# Side-chain substitutions in a minibinder against a Streptomyces glyoxalase-family protein

An interface built on backbone hydrogen bonds poses a chemical problem: almost any sequence can supply those bonds, so the side chains must provide specificity while fitting a surface that mixes nonpolar, glycine-rich and charged stretches. Here that surface belongs to a glyoxalase/fosfomycin resistance/dioxygenase domain-containing protein from an unclassified Streptomyces, and the sequence may represent a single domain. All structures and binding changes come from a computational model of the interface, and none is measured.

Target sequence: MLYVFDLDESTSFYRDLLGLEVSLRTTTAALMVDASSGCQLYLRALGSNAPHTLGGIGLQCMIWTASDAEELRRCEEVLRKRDAHVSTGHAEGFDWVEGRDPSDVPVMVSHPGPDEVPRQEIITRIYAW

Starting 83-residue binder: RFHHQEEVYRVPDLSFLDRVIEFVEELQAEIRERGLDGIRISAYEEGDNIFIEFSIENVGPYFDFFEELADEIDFFLEELERQ

The predicted pose of the binder on its target:
């Protein structure tokens, strides 16, 4: 589950980036789904639960594994067009793009996934420690 | 298009390590008991941080449980923050 400042802005962002569509919408929440892959994202507006701050205790980022390199490059284009891009890079056996969503949540898309690359290497890129 | 999604949580205080490990082990036992093969949780100590990795593969019928368990993680972390 992801806490957001504005449901319309965030649903637009994740529709463009991840190809998700709104399946259920309330005043304070949205469920986004990609029927072909089954990927889902649940969004809640700020104020229903107190979110954790970045850099403190709580959610630090989301990571999505693209099925191929072409999908990763498409994600990069979306991030750049929205001025949301932070970095693009390559490390031992994987590529990634990193951005910020409309609520300043770090979002990373990588290829290949954790089955082929140790998760600690991916996490290290996100946290820069 | 996308076949894996992950949420990464951080606890920047190693004094909570035993409580975090106990919580993660309880969730791992619940996941196994309920047969949620596509959902995983683990904890790692790295530097001065404890990380919780919480992931789902082949989202399918397990996503409602993934969100339910994510709420449990949020409640646990809120409790730690109030310490």
């Amino acid at each position: 589950m992801l806490y957001v400042f504005d449901l319309d802005e965030s649903t637009s962002f994740y529709r463009d980036l991840l190809g998700l569509e709104v399946s259920l919408r309330t005043t304070t929440a949205a469920l986004m789904v990609d029927a072909s892959s089954g990927c889902q994202l649940y969004l809640r507006a700020l104020g229903s639960n107190a979110p954790h701050t970045l850099g403190g205790i709580g959610l630090q980022c989301m990571i999505w594994t693209a099925s191929d390199a072409e999908e990763l490059r498409r994600c990069e284009e979306v991030l750049r067009k929205r001025d949301a891009h932070v970095s693009t890079g390559h490390a031992e056996g994987f590529d990634w793009v990193e951005g910020r969503d409309p609520s300043d949540v770090p979002v990373m898309v990588s290829h290949p996934g954790p089955d082929e690359v140790p998760r600690q290497e991916i996490i290290t890129r996100i946290y820069a420690w | 298009r996308f076949h894996h999604q992950e949420e990464v949580y951080r606890v920047p205080d190693l004094s909570f390590l035993d409580r975090v490990i106990e919580f993660v082990e309880e969730l791992q036992a619940e996941i196994r008991e309920r047969g949620l093969d596509g959902i995983r949780i683990s904890a790692y100590e790295e530097g001065d941080n404890i990380f919780i990795e919480f992931s789902i593969e082949n989202v399918g019928p397990y996503f409602d449980f993934f969100e339910e368990l994510a709420d449990e993680i949020d409640f646990f972390l809120e409790e730690l923050e109030r310490q």

In the starting model, the binder's first strand pairs with the target backbone from G58 to T65, while its fourth strand and second helix touch neighbouring surfaces. Each trial makes one substitution in the running best, initially this starting design.

## 1. R1->S

With R1->S in place, predicted binding falls. Binder R1, in the N-terminal loop, hydrogen-bonds through its backbone to target S67 and rests against target E71, although it also lies near the like-charged target R74. The serine variant has no reliable docked model. Contact made by the long side chain may be worth more than relief from that repulsion.

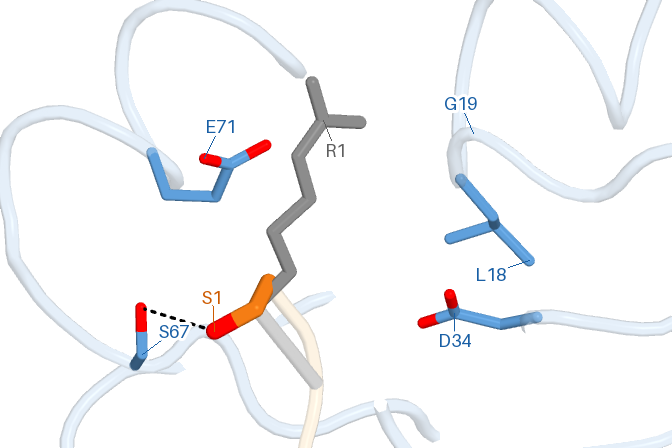
R1->S near target S67 and E71, with the old side chain gray, the new one orange and target residues blue. These views use one predicted model apiece and draw its polar contacts as dashes; some don't hold up in repeat predictions, and the text doesn't count them.

## 2. Y9->Q

After Y9->Q, the binder is expected to hold the target far more loosely than the running best does. Binder Y9, on the first strand, lies against target G58 and L59. With glutamine, the complex cannot be modelled with confidence. Glycine leaves the backbone exposed, and a flat ring probably covers it and the adjacent leucine better than a flexible amide can.

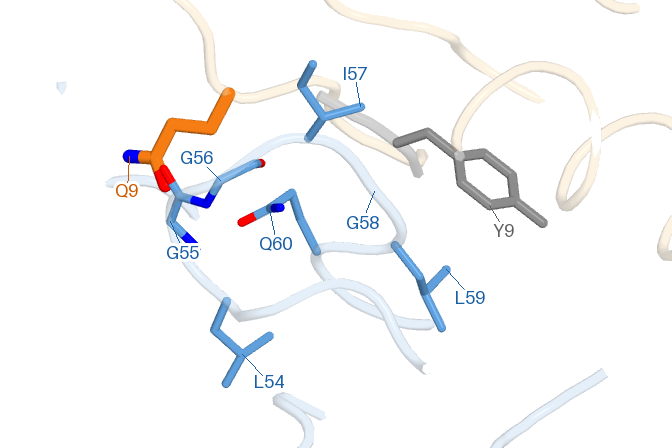
Y9->Q, with the variant laid onto the earlier design's pose, beside target G58, L59 and Q60.

## 3. F51->E

According to the prediction, the F51->E variant binds worse than the running best. Binder F51, on the fourth strand, contacts I123 and Y127 in a target helix. The variant's placement is uncertain, but a plausible cost is the introduction of a polar group, which prefers water, against this largely nonpolar patch.

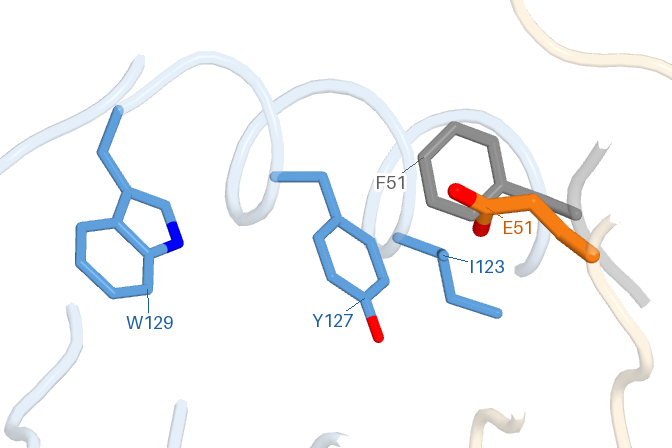
F51->E beside target I123, Y127 and W129.

## 4. V8->W

V8->W probably binds more loosely than the running best, by the model's estimate. Binder V8 sits within the paired strand, exchanging backbone hydrogen bonds with target Q60 and C61 and touching C61. No dependable arrangement emerges for tryptophan. Its indole may be too large to fit while the backbones stay within bonding distance.

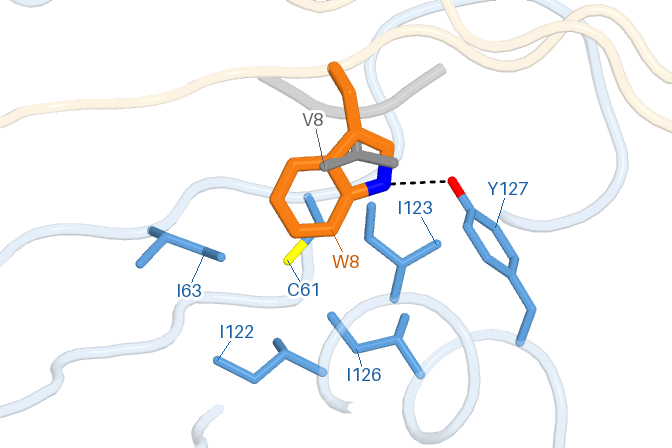
V8->W among target C61, I63, I123 and Y127.

## 5. F51->Y

With F51->Y in place, computed binding falls sharply. Tyrosine retains the ring that binder F51 sets against target I123 and Y127, adding only a hydroxyl, yet the model no longer settles on a binding mode. Together with the glutamate result, this suggests that the position disfavors polar groups. The contacts do not explain why the more conservative substitution costs more.

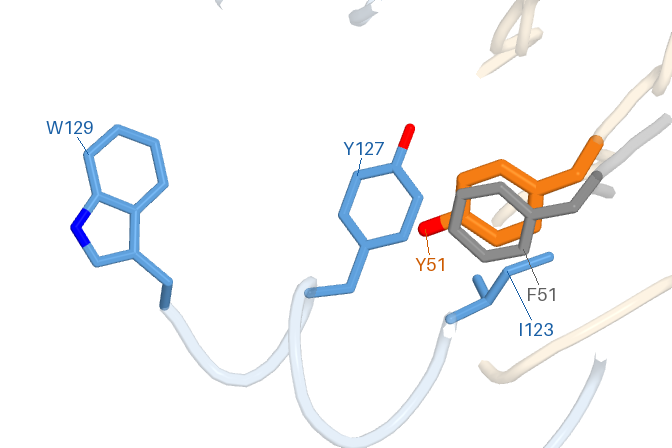
F51->Y beside target I123, Y127 and W129.

## 6. Q5->I

After Q5->I, the modelled binder holds the target more loosely than the running best does. Binder Q5, on the first strand, hydrogen-bonds to the backbone of target Q40 and leans on target W64. The isoleucine variant cannot be placed reliably. Although isoleucine suits a strand, its side chain cannot form that hydrogen bond, which may account for the loss.

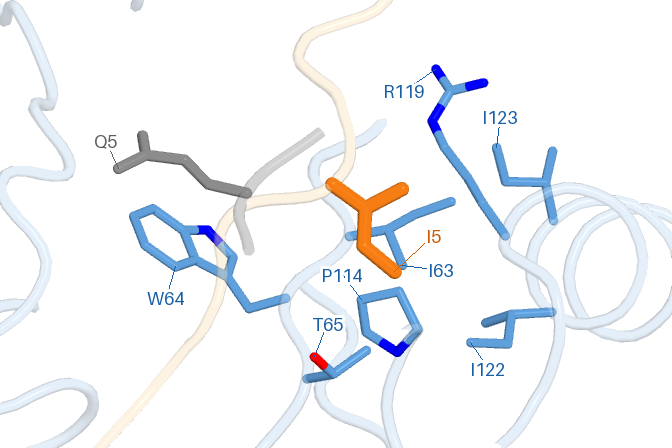
Q5->I near target I63, W64 and T65.

## 7. L80->W

The L80->W variant is predicted to bind worse than the running best. Binder L80, on the second helix, only grazes target I57. A larger side chain could in principle extend that contact, but tryptophan yields no trustworthy complex. Leucine may matter chiefly for how it fits the binder's own structure near I57.

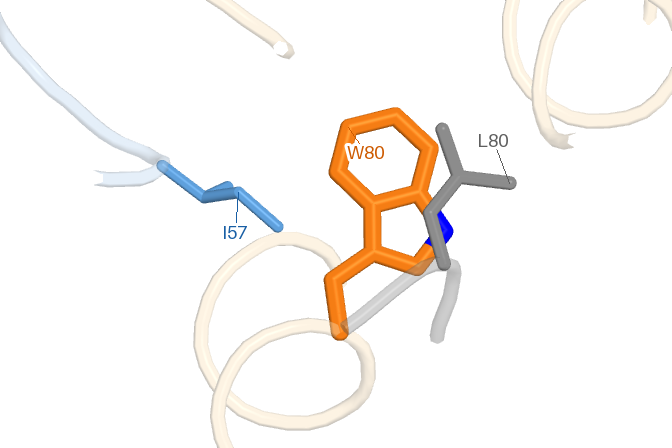
L80->W near target I57.

## 8. E7->L

E7->L is probably tighter than the running best in the prediction. Binder E7, on the first strand, hydrogen-bonds to the backbone of target M1 and contacts target L59. Leucine gives up the hydrogen bond, keeps L59 and also reaches target M62. Elsewhere, binder R1 no longer lies close to target R74. Replacing a carboxylate with hydrocarbon beside leucine and methionine plausibly outweighs the lost bond. E7->L is carried forward.

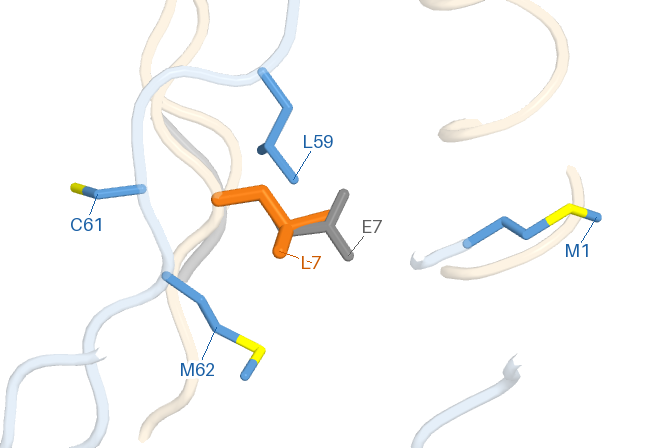
E7->L among target M1, L59, C61 and M62.

## 9. L7->V

With L7->V in place, predicted binding drops steeply. Binder L7 touches target L59 and M62, whereas the valine variant has no well-defined position on the target. Valine is also nonpolar, but it is shorter and branches next to the backbone. This position therefore seems to require reach and shape as well as hydrophobicity.

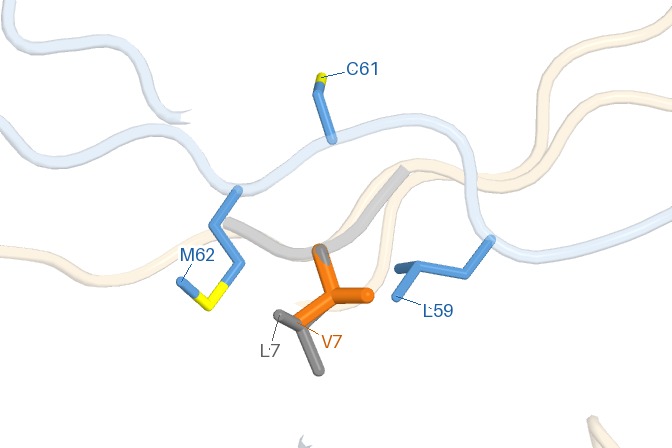
L7->V beside target L59, C61 and M62.

## 10. L80->E

After L80->E, the binder is expected to hold the target much more loosely than the running best does. The marginal contact of binder L80 with target I57 disappears, and binder V11 also loses I57. Binder R1 gains a salt bridge to target E71 but again approaches target R74. As with tryptophan, the substitution may disturb the binder's packing around I57, this time by introducing a charge.

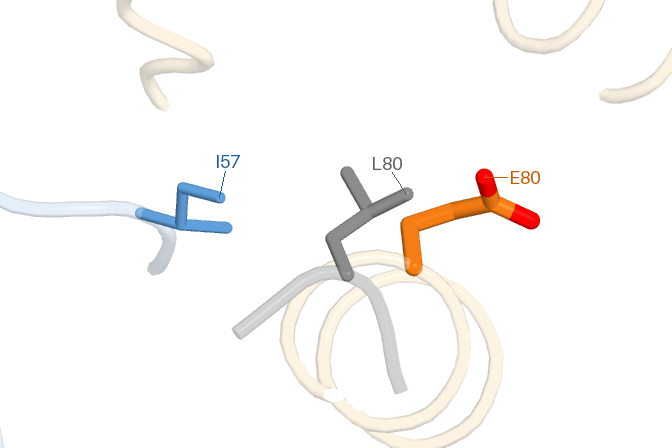
L80->E near target I57.

## 11. Y9->A

According to the prediction, the Y9->A variant binds far worse than the running best. Alanine removes the ring with which binder Y9 covers target G58 and L59, and the docking becomes uncertain. Since neither a methyl group nor glutamine substitutes for tyrosine, the broad aromatic surface is probably what this stretch requires.

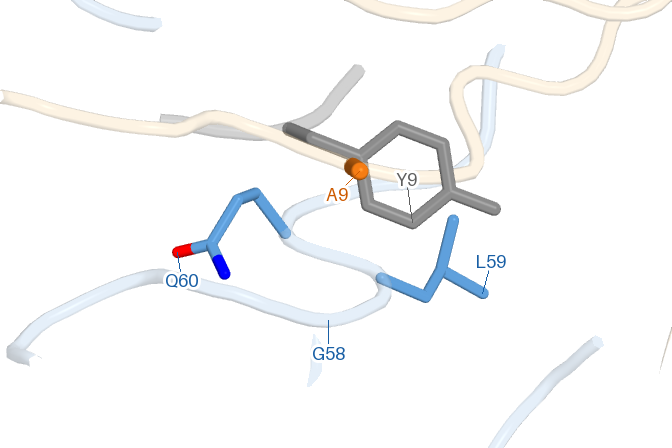
Y9->A beside target G58, L59 and Q60.

## 12. S55->K

The model marks S55->K as probably much looser than the running best. Binder S55, on the fourth strand, has only slight contact with target R119. The lysine variant gives no credible pose, so its contacts are unknown. A long, positively charged side chain could both crowd and repel the arginine.

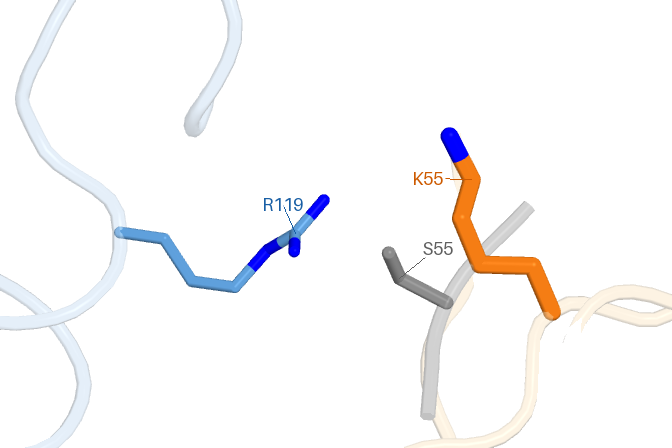
S55->K near target R119.

## 13. F16->L

With F16->L in place, modelled binding falls substantially. Binder F16, in the first helix, just brushes target I57, and leucine makes no consistent target contact. Binder Y44 loses its contact with target I123, while binder D74 gains a hydrogen bond and contact with target Y3. These scattered changes suggest that the phenyl ring helps organize the binder, although they do not establish a cause.

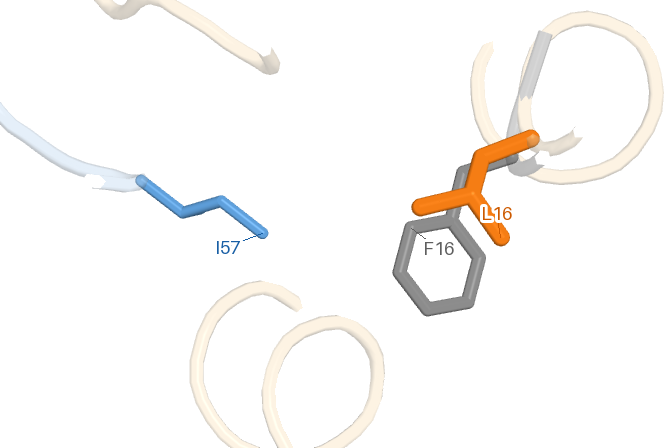
F16->L near target I57.

## 14. L77->R

After L77->R, the predicted hold on the target is far looser than that of the running best. Binder position 77, on the second helix, touches target I57 with either side chain. Hydrogen bonds appear from binder Y9 to the target M1 backbone, binder R10 to target Q60, and binder Y44 to target Y127. However, binder Y44, F63 and E81 lose contact with target I123, Q40 and I57, respectively. The charged side chain may shift the interface, trading close packing for polar bonds that do not compensate.

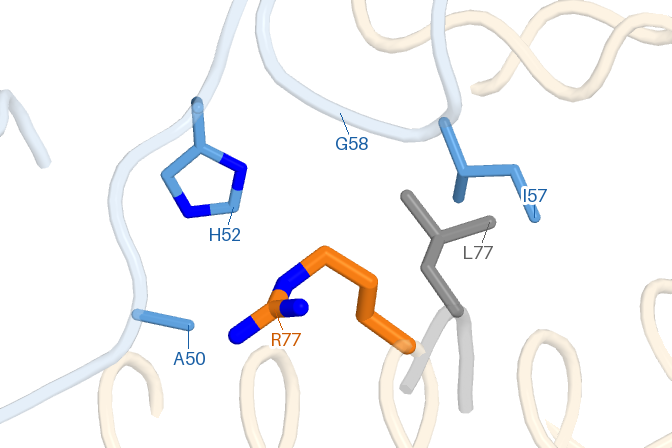
L77->R near target H52, I57 and G58.

## 15. E53->P

The E53->P variant is predicted to bind better than the running best. Binder E53, on the fourth strand, forms a salt bridge with target R119 in the starting design, but in the running best it only contacts target I123. Proline instead rests against R119. Binder R40 is no longer close to the like-charged R119, and binder D74 gains a hydrogen bond to target Y3. Proline often disrupts strands, but here its compact ring may permit a more favorable local fit. E53->P is carried forward alongside E7->L.

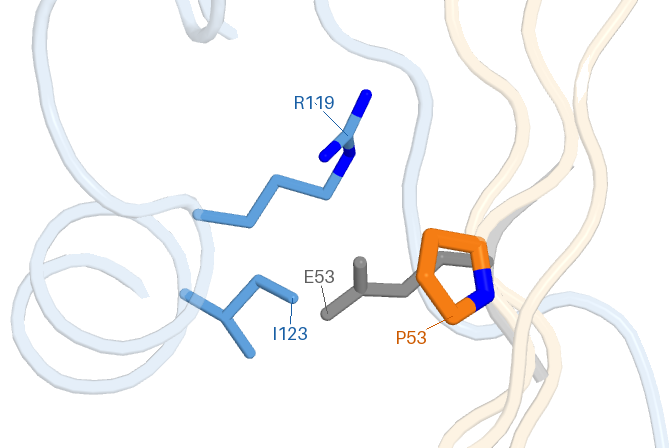
E53->P beside target R119 and I123.

## 16. E67->F

E67->F is computed to be probably tighter than the running best. Binder E67, on the second helix, hydrogen-bonds to the target M1 backbone and touches target Y42. Phenylalanine loses that bond but spans target L31, Q40 and Y42. Binder E6, L7 and V8 lose contact with target R119, M62 and I123, respectively. Covering this partly nonpolar face of the target's strands with an aromatic ring appears to outweigh those losses. E67->F joins the running best.

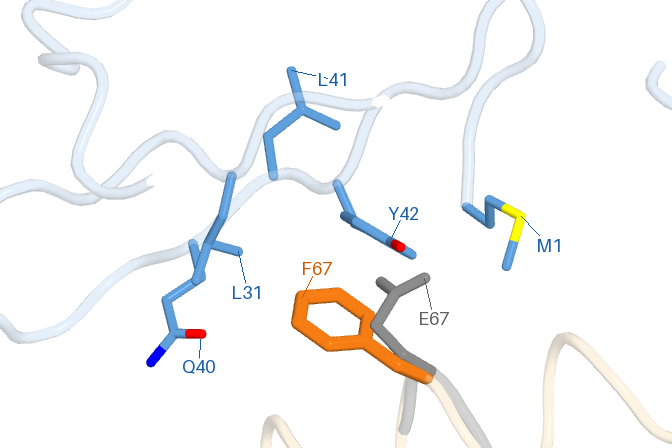
E67->F among target M1, L31, Q40 and Y42.

## 17. E46->A

With E46->A in place, predicted binding falls. Binder position 46, on the third strand, has no persistent target contact as either glutamate or alanine. Binder L7 regains target M62, while binder F67 loses target L31. The effect is presumably indirect, and these contacts do not clearly explain it.

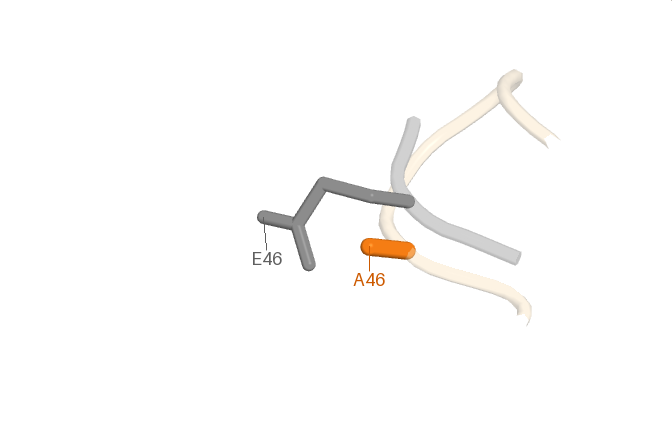
E46->A, with no target residue close enough to be drawn.

## 18. F2->V

After F2->V, the binder is expected to hold the target far more loosely than the running best does. Binder F2, in the N-terminal loop, nestles among target L18, W64, T65, A66, E71 and C75. With valine, no convincing complex is obtained. The smaller side chain probably leaves this mostly hydrophobic pocket underfilled, loosening the anchor at the end of the paired strand.

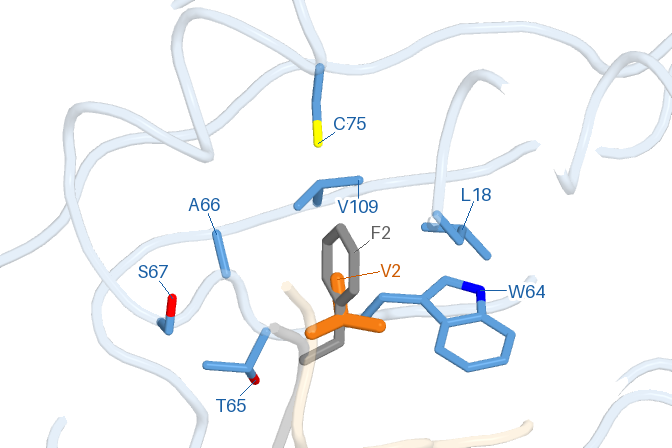
F2->V among target L18, W64, A66 and C75.

## The best design and what the target favors

The best design combines E7->L, E53->P and E67->F. It is predicted to bind far better than the starting design, and its interface is modelled with confidence.

Final binder sequence: RFHHQELVYRVPDLSFLDRVIEFVEELQAEIRERGLDGIRISAYEEGDNIFIPFSIENVGPYFDFFFELADEIDFFLEELERQ

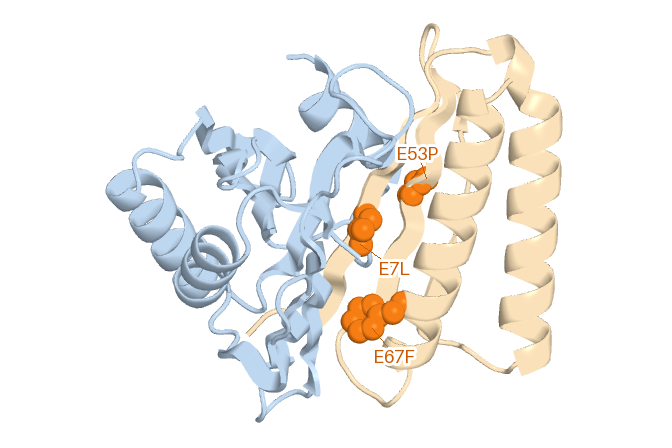
The final complex, with the target pale blue, the binder pale orange and the side chains that differ from the start shown as orange spheres.

The predictions favor a binder strand paired with the target backbone from G58 to T65 and supported by closely fitted side chains. Binder F2 fills the pocket beside target W64, binder Y9 covers target G58 and L59, and binder L7 supplies a nonpolar side chain long enough to meet L59. Binder position 8 favors compact valine, position 5 a hydrogen-bonding glutamine, and position 1 arginine over serine.

Beyond that strand, the predictions favor phenylalanine at binder position 67, over target L31, Q40 and Y42, and at binder position 51, against target Y127. Near target R119, they favor binder P53 and a small residue at binder position 55. Around target I57, binder L77, L80 and F16 are best retained, even though the last two have little direct contact.

The changes to avoid, on these predictions, are shrinking the aromatic anchors, enlarging binder position 8, adding polar groups at binder position 51, placing lysine beside target R119, and introducing charge at binder positions 77 or 80. Retaining binder E46 is also favored despite its lack of target contact. At this site, the predictions generally reward well-fitted nonpolar contact more than additional hydrogen bonds.